The target is an MPN domain-containing protein from Paenibacillus, possibly just one domain of it.

Target sequence: MTNLQVSDEEMLLHATAARELTAHTLLHLPHEACGVLLGTDAAGSIQIEQFHPIRNVAPDPLHAFMFHPEEWVKFCLQPDRLIGIVHSHPHSQPFPSQDDLTNLNGYGQLFDAYLICSPNKSRTSIIIQSYRIVHSTSLINPVITNRYSLQQTQLTIT

Starting minibinder: MSKEEKEKFAIEQLKYTLKALAELVEDEEAKEALKKLQEAVDKSDGDVKKVFKEIRKFIKDHDPYQGRFAKIFGFLIGQASNFGIDFDEFLQ

In silico complex, binder last:
């Protein structure tokens, strides 16, 4: 389910990172593309300065992504400003799936930014949706309640 | 893929992650602990609960380094939920 509230917060995506994400997403169709986002979070203002692709090693890359383990480890060991992740939906809108939301239980506290992108119909550009990872406070059924959710934000390409 | 095949694949990705860490980490104490973790994971013979218990213990003992290992393993285990690993068992 998509986020029912849109935050007033903006994320800034540097134009170079947007172009690289676009090129990488289109190049790998019909497979999901994925990677990491580097940047800064100063007083709730998130700037996404770089996109770095990571190989998708999921057994079904048409419908899922899994980061290549060695590439992921290399980014985590670097003294870098890893602030988020991105993956594509080659065949659907850039809205989080239930699986995307469930998977946040494992890593939702580790990142600030979550981008999902989809190709346009002509496959000449992409549509990017930006989300902030937020802690879920629902207690109606805490055993089955996701700990985190995605809150859609405004995205400005700079 | 069956549930068993998905779990096997996810454990294989965790093993590749451990191998990469043991090769790339420069801290000798951490490198030694990672090699012991590799042995413990191998001895778990694909038992998801045992693998998660060993990884959690390692993180508790060796991740005062600003949460770096928690980030590495937490992300992989979160992704592995699509592949049959029960994430709630990792949190225990």

All structures and effects on binding here are a model's predictions, presumably reasonable, but none has been measured.

Q: What happens with glycine in place of Ile72, aspartate in place of Gln79 and proline in place of Ala80?

A: All lie in the binder's fourth helix. Ile72 packs against the target's Cys76 and makes a backbone hydrogen bond with its Trp72. Gln79 hydrogen-bonds to the backbone of target Phe65 and Phe67 and rests on Met66, which Ala80 grazes. The combination is predicted to be severely damaging, and the model cannot place the binder reliably. Glycine and proline both tend to destabilize helices, which may be the cause.

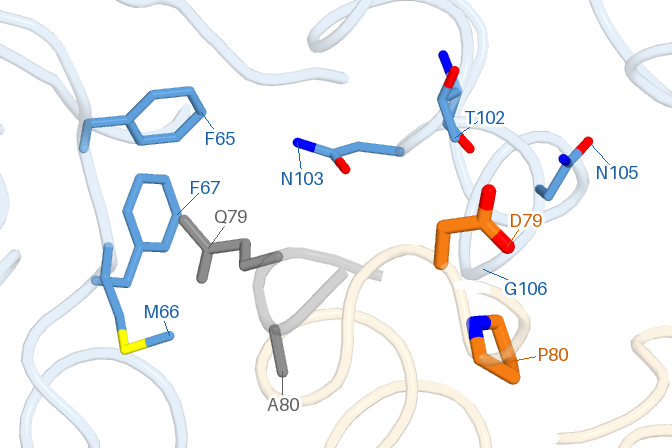
Aspartate in place of Gln79 and proline in place of Ala80, overlaid on the earlier pose near target Phe65, Met66 and Phe67, with old side chains gray, new ones orange and the target blue. Here and below, any dashes link polar atoms that lie close in one sampled model; the description keeps to bonds found in a majority of the models.

Q: How about valine in place of Thr17 and isoleucine in place of Asn82?

A: Thr17, in the binder's first helix, brushes the target's Pro69 and Val73, while Asn82, in the fourth, brushes its Asp99 and Asn103. The pair is predicted to be damaging. Val17 packs more closely, and binder Asp88 gains a salt bridge to target Arg147, but Ile82 has no lasting contact. A hydrophobic side chain may be a poor match for those polar neighbors.

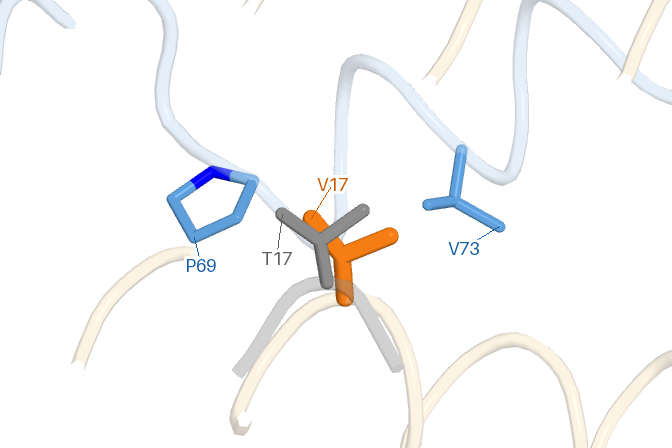
Valine in place of Thr17, beside target Pro69 and Val73.

Q: What does aspartate in place of Gln79 do alone?

A: Gln79 reaches the target's backbone at Phe65 and Phe67. Replacing it here is predicted to be damaging. Asp79 only skims target Asn103, and binder Phe83 leaves target Pro59 and Met66. Aspartate is shorter and has no amide to donate a hydrogen bond, and in this setting apparently nothing makes up the loss.

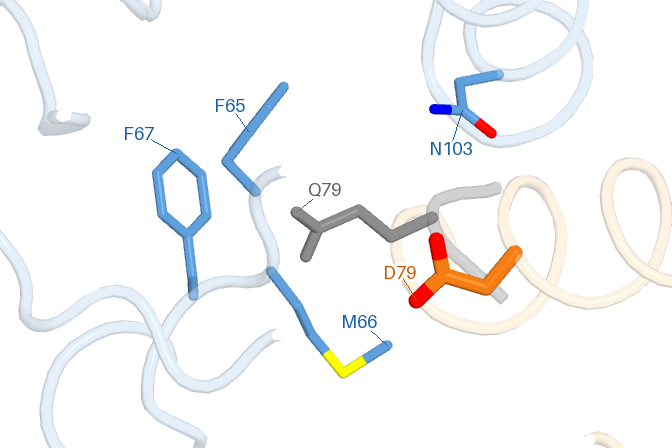
Aspartate in place of Gln79, with target Phe65, Met66, Phe67 and Asn103.

Q: What about serine in place of Thr17, phenylalanine in place of Leu24 and leucine in place of Gly78?

A: On the binder's first helix, Thr17 grazes target Pro69 and Val73, and Leu24 leans on Lys74. On the fourth, Gly78 lies close to target Asn103, Gly106 and Tyr107. This design is predicted to be severely damaging. Ser17 and Phe24 keep the old contacts, while Leu78 presses on target Asn103 and Gly106, and binder Ile72 and Gln79 each lose a hydrogen bond. The added bulk at 78 may wedge the helix away, though it is not tested alone.

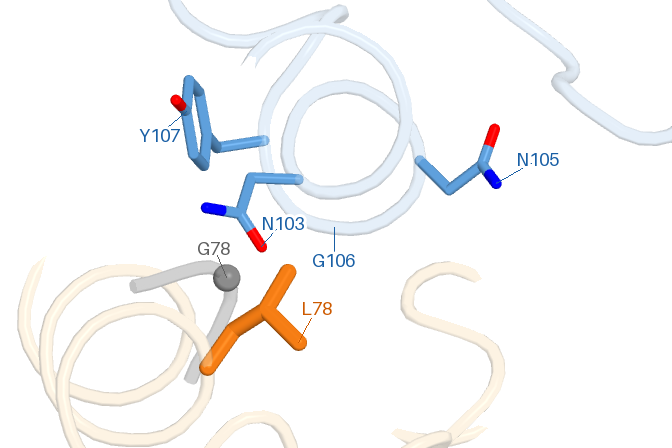
Leucine in place of Gly78, facing target Asn103, Gly106 and Tyr107.

Q: And aspartate in place of Gln79 with leucine in place of Phe87?

A: Gln79 bonds to the target's backbone, and Phe87, in a loop near the binder's end, covers target Asn105 and Gly106. The result is predicted to be damaging. Leu87 keeps only Asn105, Asp79 makes glancing contacts, and binder Phe83 again leaves target Pro59 and Met66. The aspartate alone could account for the setback.

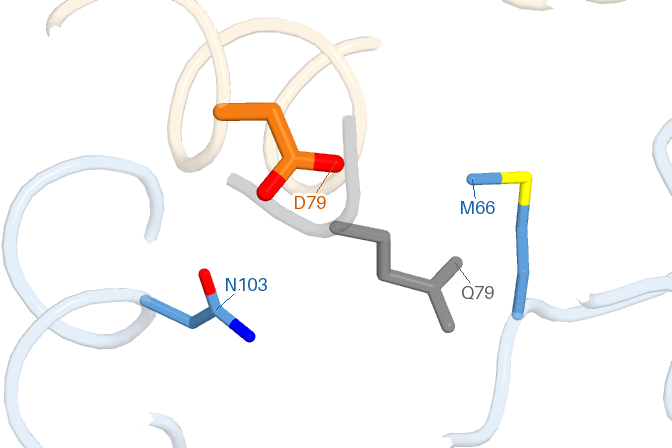
Aspartate in place of Gln79 near target Met66 and Asn103, with the old binder overlaid on the new pose.

Q: What comes of methionine in place of Phe75 with leucine in place of Phe87?

A: Phe75, in the binder's fourth helix, fills a hydrophobic pocket made of the target's Phe67, Trp72, Ile85, Tyr107 and Phe111. Phe87 lies on target Asn105 and Gly106. The mutations are predicted to be tolerated, with no real change. Met75 reaches the same pocket residues, suggesting that a flexible nonpolar chain can substitute for the ring, and Leu87 gives up Gly106. The starting sequence remains the working design.

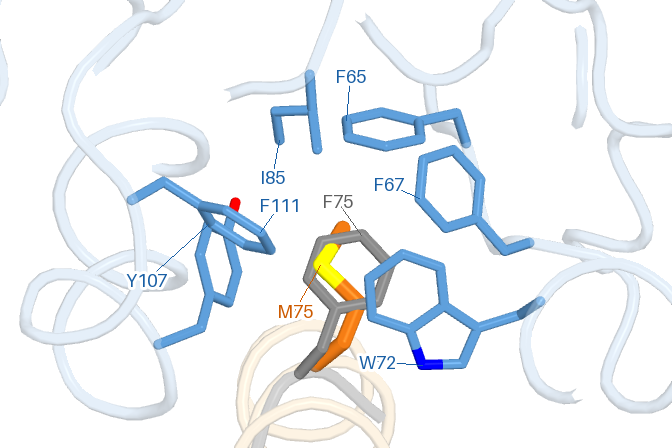
Methionine in place of Phe75, among target Phe67, Trp72, Ile85, Tyr107 and Phe111.

Q: What does tyrosine in place of Leu24 do?

A: Leu24, late in the binder's first helix, rests on the target's Lys74. This mutation is predicted to be advantageous and enters the working design. Tyr24 keeps that contact, packs against target Glu70 and hydrogen-bonds to it. Tyrosine probably suits this charged patch because its ring can lie along the side chains while its hydroxyl meets the carboxylate. The gain comes even though binder Glu23 now sits near the like-charged Glu70.

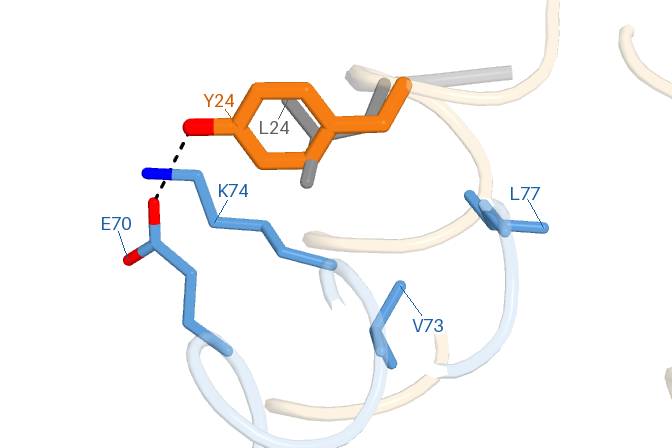
Tyrosine in place of Leu24, beside target Glu70 and Lys74.

Q: How does methionine in place of Phe75 fare by itself?

A: In the working design, Phe75 touches the target's Phe67, Trp72, Ile85 and Tyr107. The swap is predicted to be tolerated, essentially neutral, and is not kept. Met75 trades target Ile85 for Phe65, so it seems to fill the pocket differently but about equally well.

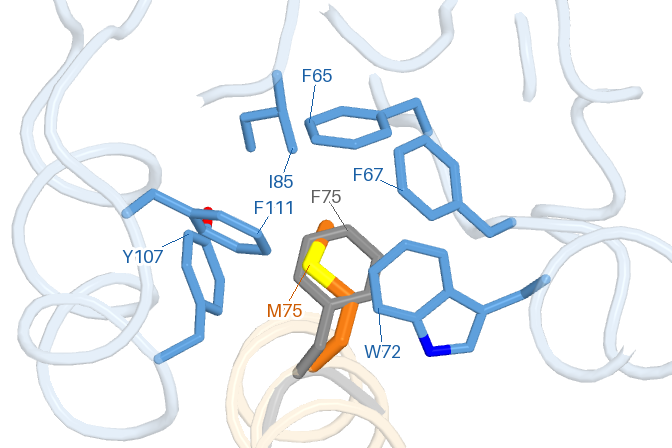
Methionine in place of Phe75, with target Phe65, Phe67, Trp72, Ile85 and Tyr107.

Q: What if methionine in place of Phe75 comes with asparagine in place of Gln13 and isoleucine in place of Arg68?

A: Phe75 occupies the pocket. Gln13, in the binder's first helix, packs on target Met66 and Pro69, and Arg68, in the fourth, on target Leu77. Together the mutations are predicted to be damaging. Asn13 loses Met66, and Ile68 only grazes target Cys76 and Leu77. Since Met75 is neutral alone, the shorter reach at 13, 68 or both is the likelier cause.

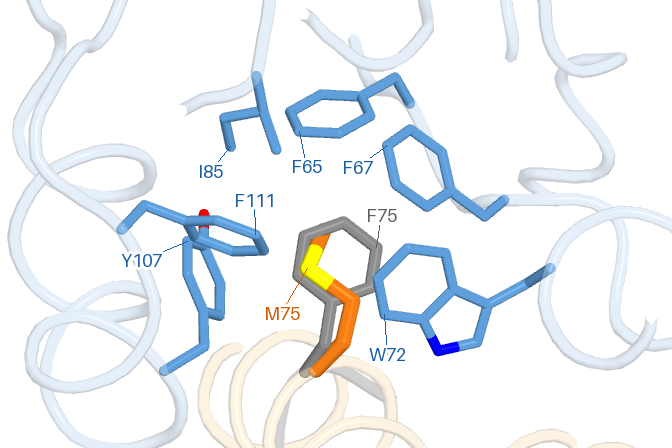
Methionine in place of Phe75, surrounded by target Phe65, Phe67, Trp72 and Tyr107.

Q: What about proline in place of Asp63, methionine in place of Phe75 and aspartate in place of Gln79?

A: Asp63, at the start of the binder's fourth helix, has no lasting target contact. Phe75 sits in the pocket, and Gln79 bonds to the target's backbone. This set is predicted to be advantageous, and the working design takes all three. Pro63 stays clear of the target, Met75 holds the pocket, and Asp79 rests on target Met66. Binder Tyr16 gains target His68 and Glu70, and binder Phe69 gains Leu77, while Phe87 lets go.

Proline often fits the start of a helix and might help this one settle, but no single mutation can be credited. Asp79 was unfavorable earlier, so its effect appears to depend on its surroundings.

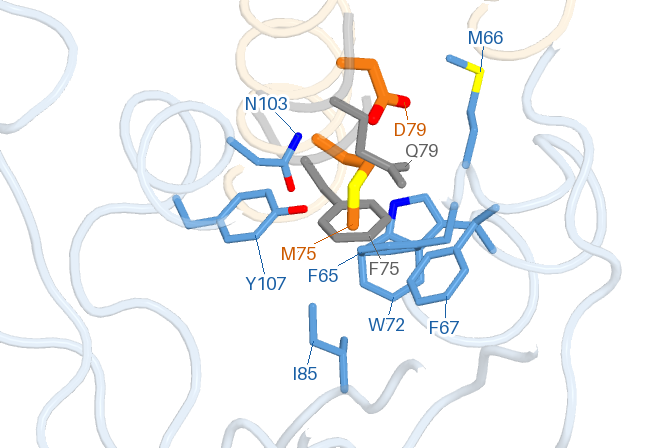
Methionine in place of Phe75 and aspartate in place of Gln79, near target Met66, Phe67, Trp72 and Tyr107.

Q: What follows from methionine in place of Phe69, threonine in place of Gly74 and glycine in place of Leu91?

A: In the binder's fourth helix, Phe69 packs against target Leu77, and Gly74 sits just off target Gly106 and Tyr107. Leu91, in the tail, brushes target Asn105 and Arg147. The prediction is that this is severely damaging. Met69 loses contact, Thr74 presses on Tyr107, and the binder shifts position. Crowding at 74 and lost packing at 69 could both contribute.

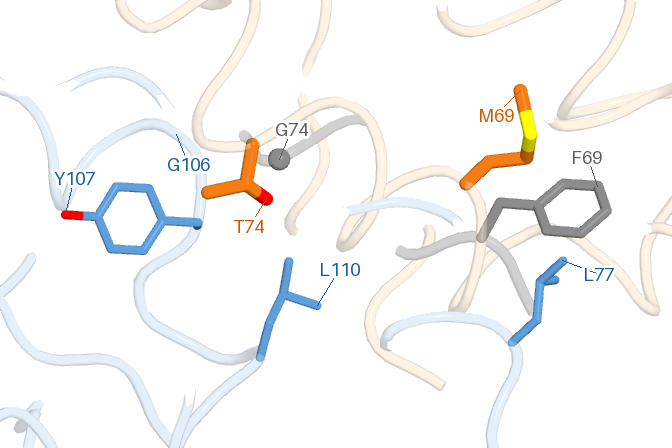
Threonine in place of Gly74 and methionine in place of Phe69, with target Leu77, Gly106 and Tyr107.

Q: How about methionine in place of Phe83?

A: Phe83, late in the binder's fourth helix, covers the target's Pro59 and Met66. The mutation is predicted to be tolerated, with little difference, and is not adopted. Met83 touches both only lightly, so close packing from this position may be dispensable.

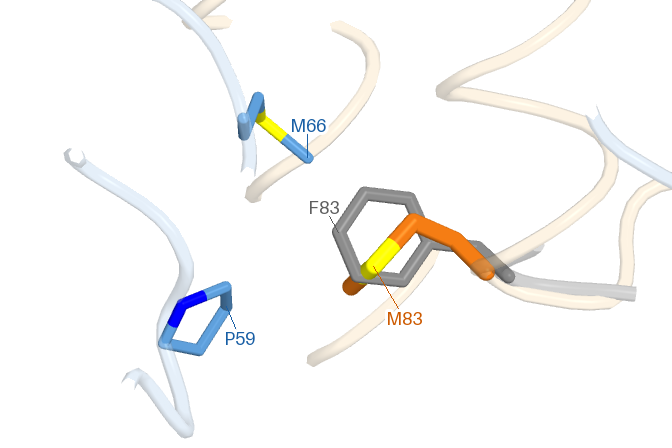
Methionine in place of Phe83, beside target Pro59 and Met66.

Q: What happens with glycine in place of Ala20 and leucine in place of Ile72?

A: Ala20, in the binder's first helix, sits against target Glu70 and Val73, and Ile72 against target Val73 and Cys76. Though modest chemically, the pair is predicted to be severely damaging, leaving no reliable binding arrangement. Removing a methyl group and moving a branch might spoil a close fit around Val73.

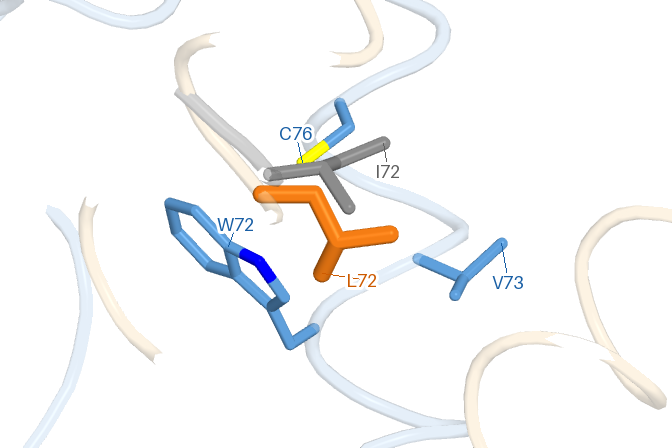
Leucine in place of Ile72, near target Trp72, Val73 and Cys76.

Q: And asparagine in place of Lys71, arginine in place of Ile72 and alanine in place of Gly74?

A: Lys71, in the binder's fourth helix, stretches across the target's Trp72, Leu82, Leu110 and Phe111. Ile72 meets target Val73 and Cys76, and Gly74 lies near Gly106 and Tyr107. These mutations are predicted to be severely damaging, and the model again finds no convincing placement. Asparagine lacks lysine's long carbon chain, and arginine brings charge to a nonpolar patch, so several causes are plausible.

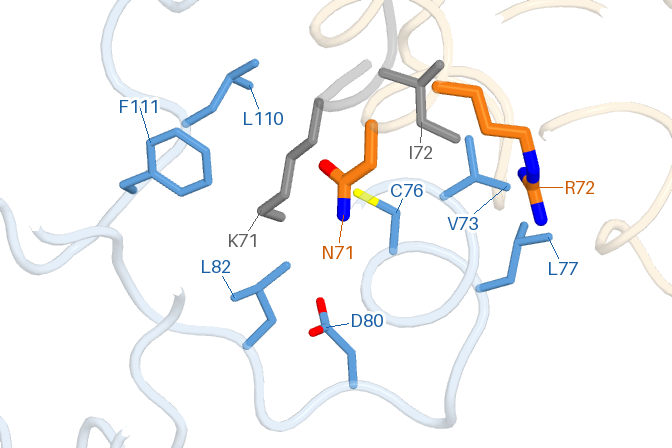
Asparagine in place of Lys71 and arginine in place of Ile72, overlaid on the earlier pose near target Val73, Cys76, Leu82, Leu110 and Phe111.

Q: What does leucine in place of Gly74 do alone?

A: Gly74 makes only faint contact with the target's Gly106 and Tyr107. This single mutation is predicted to be severely damaging. Leu74 packs on target Leu110, but binder Ala70 loses that residue, and binder Phe69 and Tyr16 lose target Leu77 and Glu70, respectively. Glycine probably lets the helix lie close, which also fits the threonine and alanine designs.

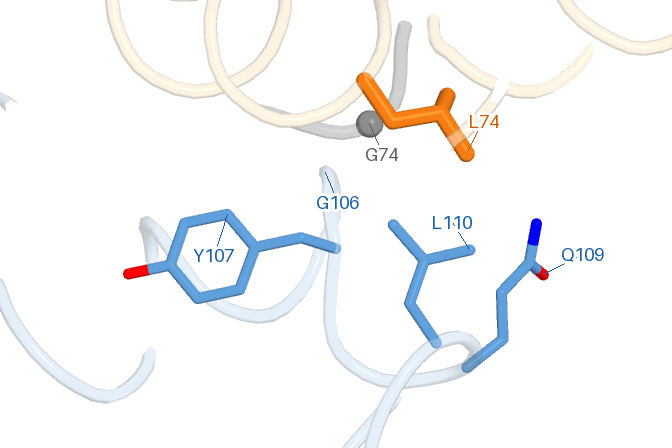
Leucine in place of Gly74, with target Gly106, Tyr107 and Leu110.

Q: What about tyrosine in place of Lys71 and methionine in place of Ile72?

A: Lys71 spans the nonpolar patch around target Leu110, and Ile72 fits against target Val73 and Cys76. The outcome is predicted to be severely damaging. Tyr71 touches more of the target and hydrogen-bonds to the backbone of Leu110, but Met72 only skims target Trp72 and Cys76. Binder Gly78 also loses its backbone hydrogen bond with target Asn103. Extra contacts at one position apparently cannot offset a looser fit nearby.

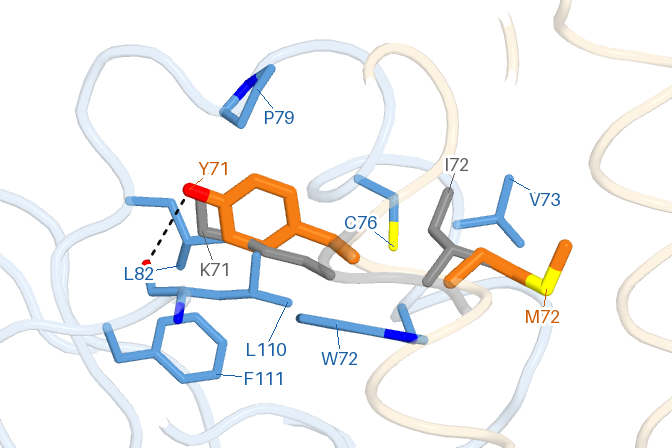
Tyrosine in place of Lys71 and methionine in place of Ile72, among target Trp72, Cys76, Leu82, Leu110 and Phe111.

Q: How do leucine in place of Tyr16 and phenylalanine in place of Tyr65 fare?

A: Tyr16, in the binder's first helix, lies over target His68, Pro69 and Glu70. Tyr65, in the fourth, has no lasting target contact. The pair is predicted to be advantageous, and both join the working design. Leu16 keeps only Pro69, and Phe65 stays off the target. Meanwhile, binder Met75 reaches target Phe111, and binder Asp79 hydrogen-bonds to target Asn103. The binder may seat better, though the contacts do not show which mutation is responsible.

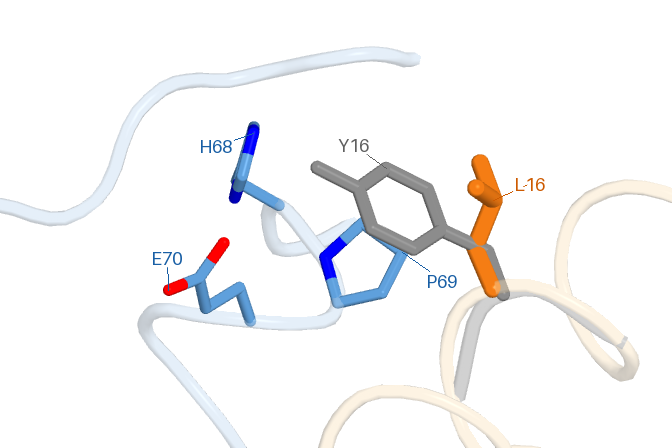
Leucine in place of Tyr16, beside target His68, Pro69 and Glu70.

Q: What comes of tyrosine in place of Phe9 and alanine in place of Leu21?

A: Both are in the binder's first helix, Phe9 against target Pro59 and Met66, and Leu21 against target Val73 and Leu77. This design is predicted to be damaging. Tyr9 keeps its packing and adds a hydrogen bond to the backbone of target Val57, but Ala21 hardly reaches its partners, and binder Tyr24 loses its bond to target Glu70. The lost bulk at 21 is the likelier cause.

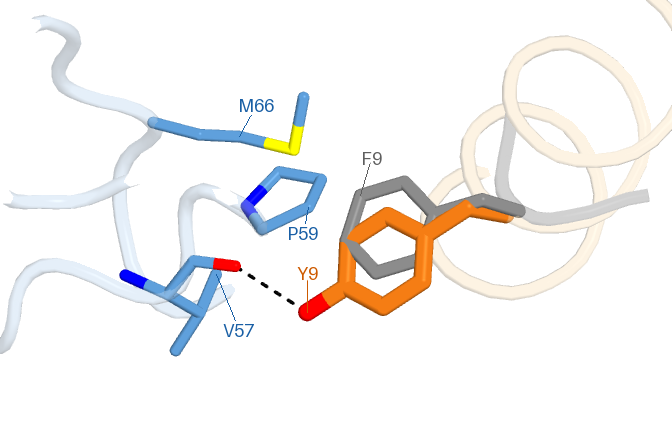
Tyrosine in place of Phe9, with target Val57, Pro59 and Met66.

The best design overall carries Leu16, Tyr24, Pro63, Phe65, Met75 and Asp79. It is predicted to be far better than the start, with a confidently modelled interface.

Final sequence: MSKEEKEKFAIEQLKLTLKALAEYVEDEEAKEALKKLQEAVDKSDGDVKKVFKEIRKFIKDHPPFQGRFAKIFGMLIGDASNFGIDFDEFLQ

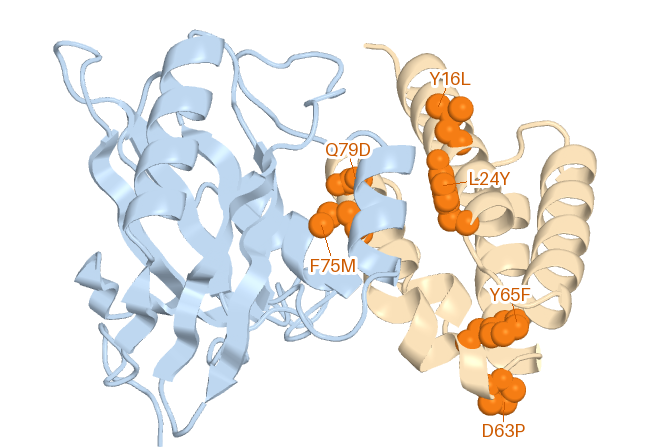
The whole final complex, with the target pale blue, the binder pale orange and the side chains that differ from the start as orange spheres.

The predictions favor a binder that lays two helices closely against this target. On the first, they favor Phe9 and Gln13 at target Met66, Leu16 on Pro69, and Ala20 and Leu21 around Val73. The clearest single gain is Tyr24, with a ring for the target's Lys74 and a hydroxyl for its Glu70.

On the fourth helix, they favor methionine or phenylalanine at 75 in the target's aromatic pocket, the long chain of Lys71 across target Leu110 and Phe111, and Ile72 against target Val73 and Cys76. Every design that replaces Ile72 fares badly, although each carries other mutations too. Polar residues at 79 and 82 suit the target's Asn103, but Asp79 is favored only alongside Tyr24, Pro63 and Met75.

The predictions argue against added bulk at the binder's Gly74 and probably Gly78, helix-breaking residues in the middle of the contact helices, and trimming side chains that pack on the target's Val73 and Leu77. They tend to reward a close fit along the whole interface over extra contacts at any one position.